Substitutions in a nanobody against a Marinobacter PAS domain protein

The starting design was a 112-residue nanobody, modelled against a loop-rich patch of a PAS domain-containing protein from Marinobacter. The structures and binding effects described here are all model predictions, not experimental findings.

Target sequence: MQLLQQKDFKALVDNHPRAIMLSTTEPRIAYVNRMFRAVTGYQADEVLGEAPSLLSSGMHSSEFYQAMWDSIDHQGRWEGLIWNRRKNGETYPQWLTIYPVEHDDRRFYAGVFMDVGDITAGDERLASLAYYDPLTELPNRSLF

Starting nanobody: EVQLVESGGGLVQAGGSLRLSCVASGIDIGLNNMAWYRQPPGNERDWVATILRKGTAYADSVKGRFTVSRDNAKNTLYLQMNSLEPEDTATYYCWDGDLGIWGQGTLVTVSS

Here is the predicted structure of the unmutated complex.
Amino acid sequence: MQLLQQKDFKALVDNHPRAIMLSTTEPRIAYVNRMFRAVTGYQADEVLGEAPSLLSSGMHSSEFYQAMWDSIDHQGRWEGLIWNRRKNGETYPQWLTIYPVEHDDRRFYAGVFMDVGDITAGDERLASLAYYDPLTELPNRSLF
Amino acid sequence: EVQLVESGGGLVQAGGSLRLSCVASGIDIGLNNMAWYRQPPGNERDWVATILRKGTAYADSVKGRFTVSRDNAKNTLYLQMNSLEPEDTATYYCWDGDLGIWGQGTLVTVSS
Repeated sequence: MQLLQQKDFKALVDNHPRAIMLSTTEPRIAYVNRMFRAVTGYQADEVLGEAPSLLSSGMHSSEFYQAMWDSIDHQGRWEGLIWNRRKNGETYPQWLTIYPVEHDDRRFYAGVFMDVGDITAGDERLASLAYYDPLTELPNRSLF
Repeated sequence: EVQLVESGGGLVQAGGSLRLSCVASGIDIGLNNMAWYRQPPGNERDWVATILRKGTAYADSVKGRFTVSRDNAKNTLYLQMNSLEPEDTATYYCWDGDLGIWGQGTLVTVSS
């Protein structure tokens, strides 16, 4: 008797408390979970096959994205604050972690994020912000 | 050299219409995620409309009045603006989200 099946792992990801997006290397969105849909306002059929840039607010420079991808390539991940846009046009800050996943000679990227725009959030969010470097663009992966 | 060039801006009376064009060169825009943004004088750049592979989305302030479209044969993104209001006065920018590039902008002035 198998304890868990493949569909059980898919259900676990879909019920994850953080938003999750999986992207091919082209890049094209291949999967989004329930929390992704709740945070962004997009349904899966609206974003599958689209580039992740559809979430962009347009507020970040090309240098910002170059540094992000340099970190992924050099350190195997990027984590930080990014300003994105919901389907309804609202700009919001999200705390985003990006890392590559390799499976069966295939490579794709996972983006895992939470909406951090709620300034009335409990003390845990305020404590977390106070724990980070006073420059809110944490983490500082390079002093340079 | 890859460029996006907007045109079609100008002075128009309230209630009028304008069609903006964004011609791409050096690339084929294909089905890229593309958008229009606008920057009112002295204000931040605001999102206006997005065209995706399978759909479009609009800011609430322009829904029903503006229509984004593209003509791949002409490698051009369009913004049809109807029922213009003075609040629509801005420099309008074309953005290709797949490439991360901006056009230089075209000024639209709506007089009352």

Numbering runs sequentially along each chain, not by an antibody scheme. In the binder's CDR1, N33 hydrogen-bonded to the backbone of target A51 and rested against L54. In CDR2, L52 also met target L54, the backbones of R53 and K54 bonded to target E50, and K54 reached the backbone of target L48. Binder R53 sat close to another positive charge, target R28. W95 of CDR3 lay against target S56. From the framework, Y37 bonded to the backbone of target S57, W47 covered target R85 and G89, and W102 met target G58.

The first design carried D98Y in CDR3, where the aspartate had only grazed target R28, A51 and S53. Predicted affinity improved greatly over the start, and this became the baseline. The tyrosine lay against target E26 and R28 and bonded to the E26 backbone. Binder L31 and N32 gained hydrogen bonds to target R28, and N33 to target E50, while R53 no longer crowded target R28. Binder Y37 and K54 lost their bonds to target S57 and L48. The ring probably supplied a broad contact surface that the short aspartate could not.

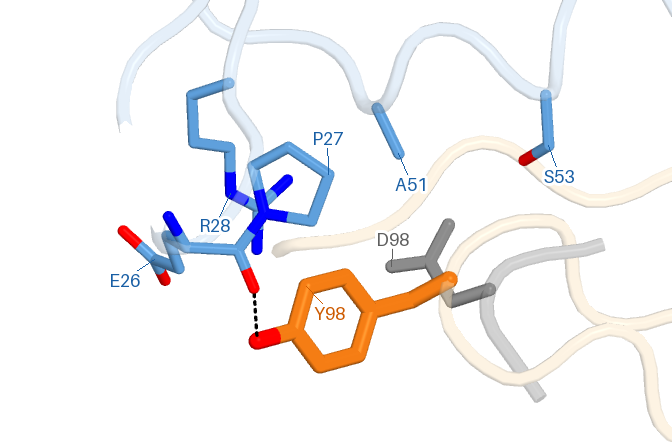
D98Y with target E26, R28, A51 and S53, the old side chain in gray, the new one in orange and target residues in blue. Here and below, any dashes link polar atoms that lie close in one sampled model; the description keeps to bonds found in a majority of the models.

N33R/Y98W replaced both that tyrosine and the CDR1 asparagine touching target E50, A51 and L54. Predicted binding went down sharply, and no reliable pose emerged. Arginine may be too long for a site where asparagine bonded to the target backbone, but this design could not separate the substitutions.

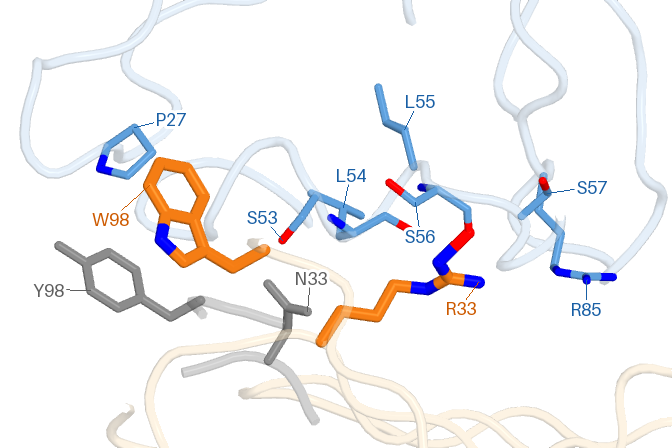
N33R/Y98W with target P27, S53, L54 and R85.

Y98W alone exchanged the ring lying against target E26 and R28 for a larger one. Its effect, relative to the baseline, was to reduce modelled binding greatly. The tryptophan still touched both residues, but the bond to the E26 backbone disappeared, as did those from binder N32 to target R28 and binder N33 to target E50. Binder R53 again approached target R28. Being aromatic was evidently not enough, and I suspect the bulkier indole unsettled the neighbouring loops.

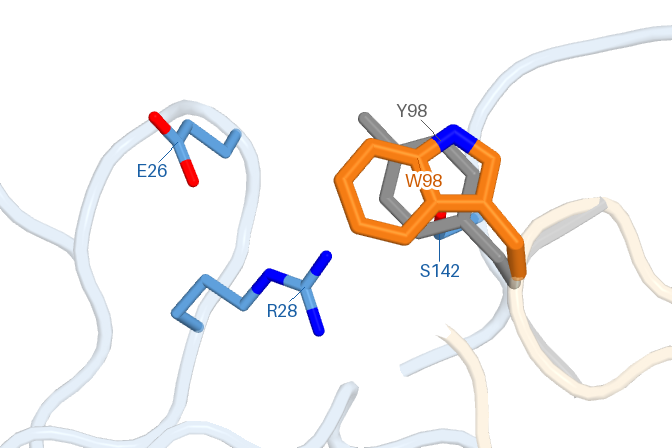
Y98W with target E26 and R28, the old binder laid onto the new pose.

T50V, in CDR2, replaced a threonine that hydrogen-bonded to target R85. With it, the nanobody was predicted to be a far looser partner and could not be placed with confidence. Valine has nearly the shape of threonine but no hydroxyl, which points to a need for polarity beside that arginine.

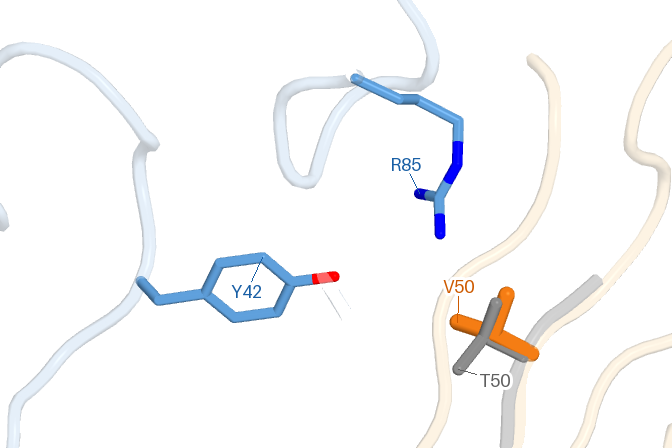
T50V laid onto the earlier design's pose, with target Y42 and R85.

N33F/Y98W put phenylalanine at the contact with target E50, A51 and L54, and tryptophan at the contact with target E26 and R28. Against the baseline, its computed binding was judged far worse, with no dependable pose. Phenylalanine cannot make asparagine's side-chain hydrogen bonds, but Y98W was damaging alone, so the cost of N33F remained unknown.

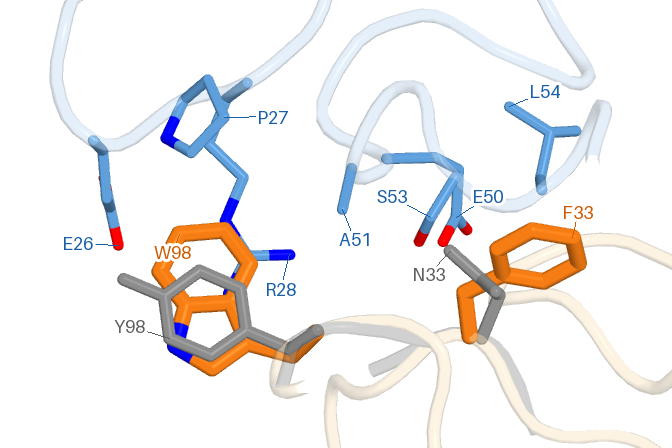
N33F/Y98W laid onto the earlier design's pose, with target E26, R28, E50, A51 and L54.

L31S/G55S changed a CDR1 leucine whose backbone bonded to target R28 and a CDR2 glycine with no lasting target contact. In a word, the prediction was better, and both substitutions joined D98Y in the baseline. S31 kept the backbone bond, while S55 touched and hydrogen-bonded to target E46, in a helix. Binder N33 gained a bond to target S53, though L52 left target L54 and T50 lost its bond to target R85, so that bond alone hardly explains T50V. The new hydroxyl facing a carboxylate is the likeliest source of the gain, but neither serine was tested alone.

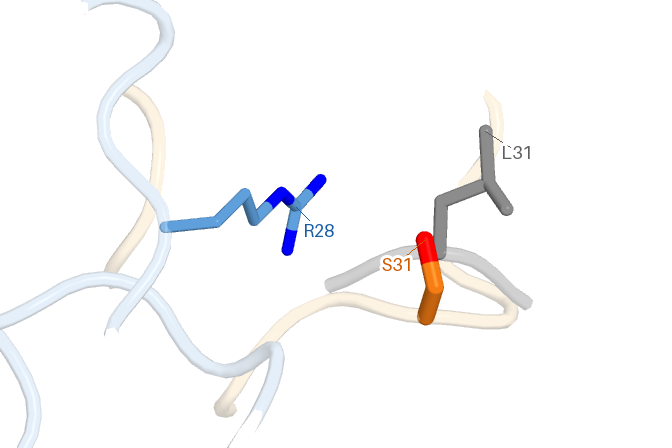
L31S with target R28.

L52H altered the CDR2 leucine, which now nestled against target Y42 and E50. Predicted affinity fell far below the baseline, and the model found no convincing arrangement. A flat, polar imidazole may be a poor replacement for an aliphatic side chain against the tyrosine ring and the glutamate's methylenes.

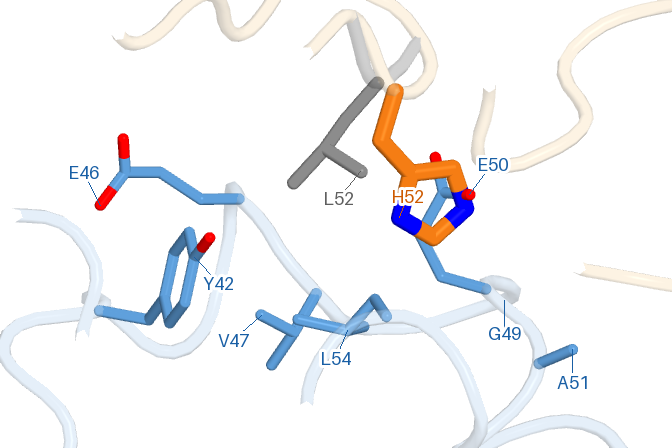
L52H laid onto the earlier design's pose, with target Y42, E46, E50 and L54.

S55D replaced the serine bonded to target E46. Computed binding dropped steeply, leaving no trustworthy pose to inspect. Aspartate would remove a hydrogen-bond donor and set one negative charge beside another, which plausibly accounts for the loss.

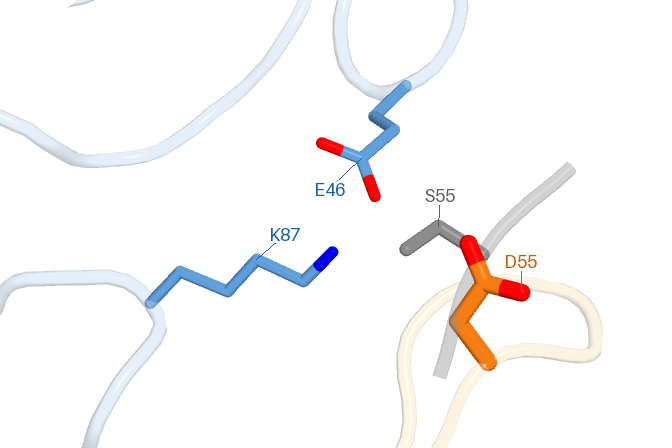
S55D with target E46 and K87.

G97L added a side chain to the CDR3 glycine whose backbone bonded to target S53. This greatly reduced predicted binding, and the binder's placement became uncertain. With the main chain so near the target, there may be no room for leucine, or the loop may need glycine's flexibility.

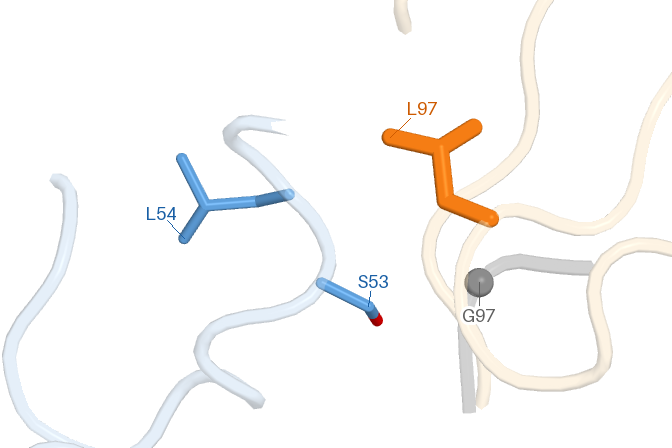
G97L with target S53 and L54.

G100E changed another CDR3 glycine, one without a persistent target contact. The target was predicted to find this a tighter partner, and the substitution was carried into the baseline. The glutamate leaned on target S53, while binder W95 lost contact with target S56. No salt bridge appeared, so added packing may have helped, though the contacts do not fully explain the gain.

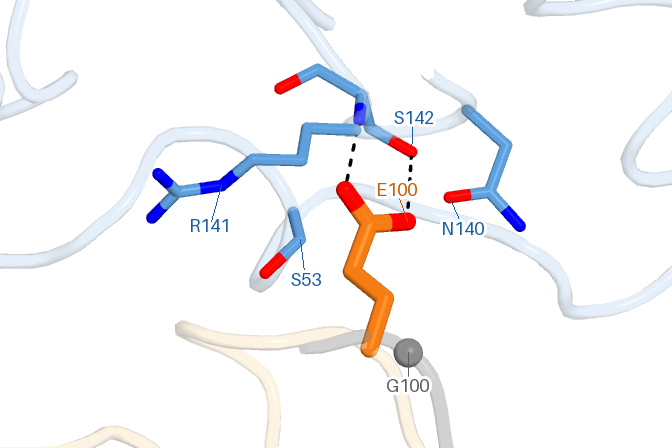
G100E with target S53, N140, R141 and S142.

W95Y reduced the size of the CDR3 ring that now rested on target S53. Its modelled binding was judged far worse than the baseline's. The tyrosine held no consistent contact, binder N33 lost its bond to target S53, and binder Y98 traded target E26 for A51. The larger tryptophan probably both reached the target and supported its own neighbours.

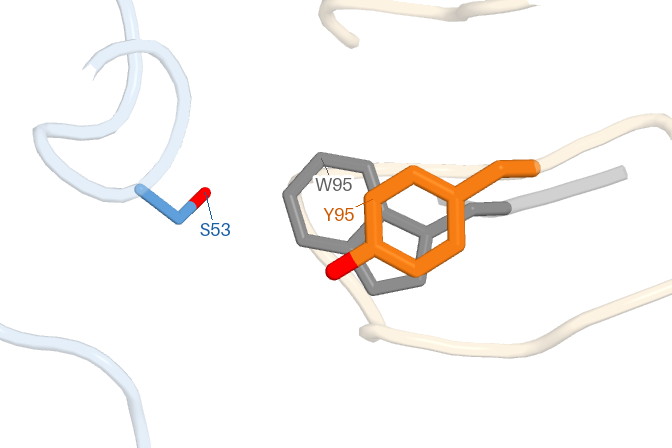
W95Y with target S53.

G97L/Y98P changed the glycine bonded to target S53 together with the tyrosine against target E26 and R28. The prediction, in short, was much worse, without a credible pose. G97L had already been costly in an earlier baseline. Proline would also remove the aromatic ring and constrain the loop, although its share could not be isolated.

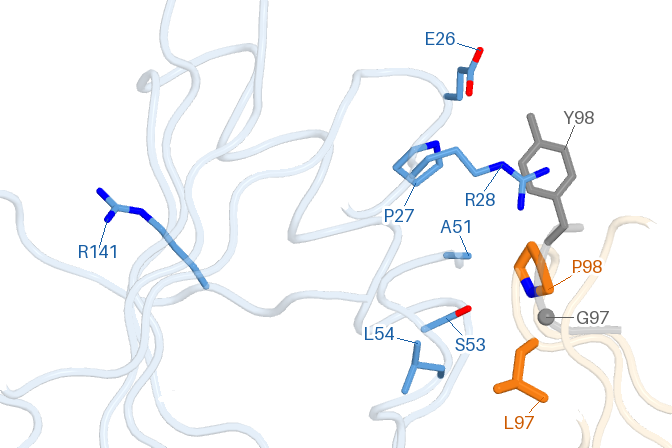
G97L/Y98P with target E26, R28, S53 and L54.

L52W put a large aromatic in place of the leucine against target Y42 and E50. Expected affinity was greatly diminished, and the complex could not be modelled reliably. Hydrophobicity alone did not seem to suffice here, perhaps because the indole did not fit.

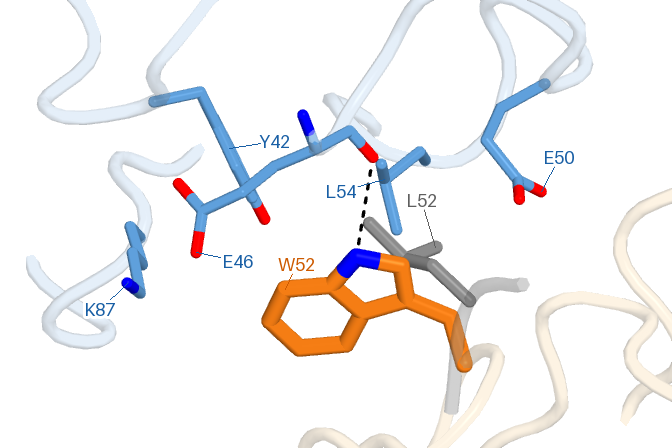
L52W with target Y42, E46, E50, L54 and K87.

L52H was then tried in the baseline containing E100, at the same contact with target Y42 and E50. Predicted binding again went far down, with no settled pose. Together with L52W, this suggested a site suited to leucine's size and shape.

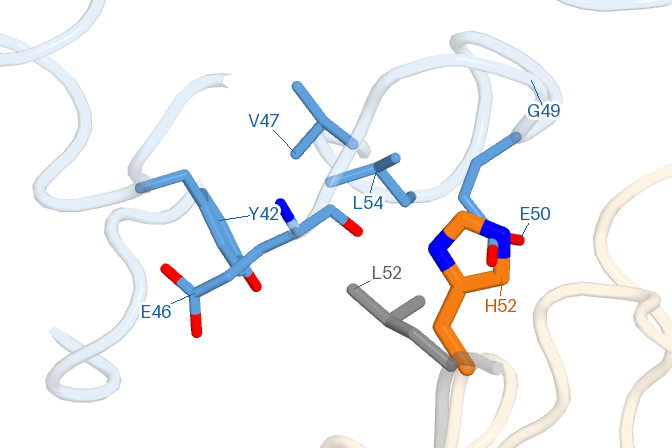
L52H laid onto the earlier design's pose, with target Y42, E46, E50 and L54.

L52Q/Y58S replaced that leucine and a CDR2 tyrosine that only brushed target N88. The pair reduced computed binding severely and left the pose in doubt. A polar glutamine failing to reproduce leucine's packing would fit the other results at position 52, but losing the Y58 ring could also have mattered.

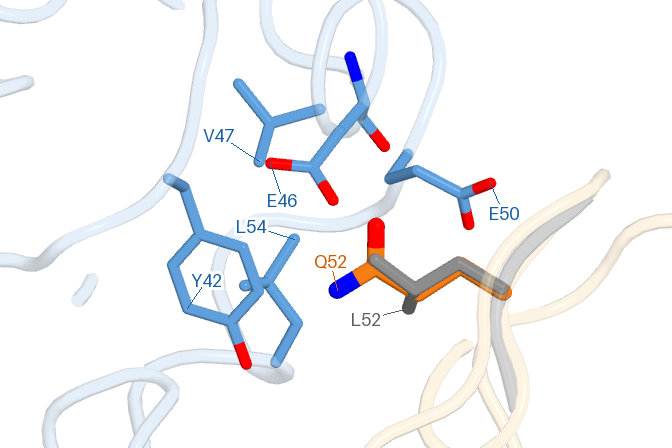
L52Q laid onto the earlier design's pose, with target Y42, E46, E50 and L54.

R53Y/T56E also lay in CDR2. The arginine had bonded to the backbone of target L48, lain along G49, and held E50 through a salt bridge and a backbone hydrogen bond, whereas the threonine scarcely reached target K87. The variant was predicted to be a much looser partner, with no well-defined placement. Loss of the salt bridge is a reasonable explanation, though the substitutions were not tested separately.

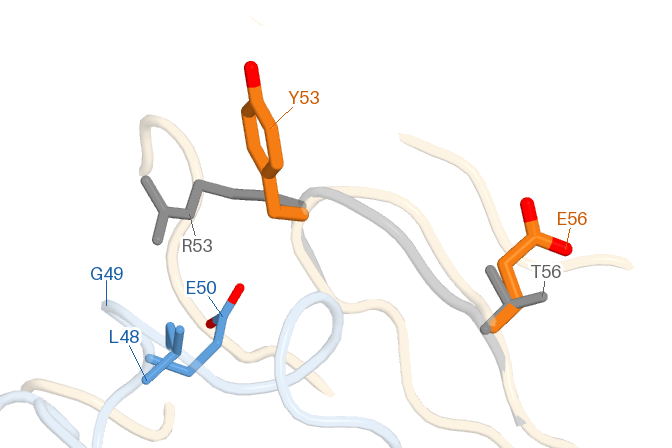
R53Y/T56E laid onto the earlier design's pose, with target L48, G49 and E50.

The best design overall was L31S/G55S/D98Y/G100E, with a confidently modelled interface and predicted binding far better than at the start.

Final nanobody: EVQLVESGGGLVQAGGSLRLSCVASGIDIGSNNMAWYRQPPGNERDWVATILRKSTAYADSVKGRFTVSRDNAKNTLYLQMNSLEPEDTATYYCWDGYLEIWGQGTLVTVSS

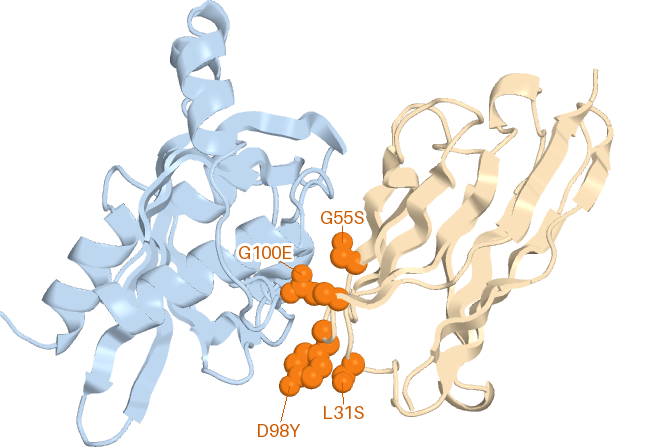
The whole final complex, with the target in pale blue, the binder in pale orange and the side chains that differ from the start as orange spheres.

For this target, the predictions favor tyrosine at binder position 98 against target E26 and R28, and W95, G97 and E100 gathered around target S53. In CDR2 they favor leucine at 52 against target Y42 and E50, a small neutral hydrogen-bond donor at 55 facing target E46, and threonine over valine at 50. Binder N33, bonding to target E50, A51 and S53, and binder R53, paired with target E50, look worth keeping, although each was changed only in combination. Binder position 31 held target R28 through its backbone with either leucine or serine. Binder Y37 and W47 at target R85, and A57 at target K87, completed the interface but were never varied. The predictions argue against a negative charge facing target E46, rings or polar groups at binder position 52, bulk at 97, and treating tyrosine and tryptophan as interchangeable at 95 or 98.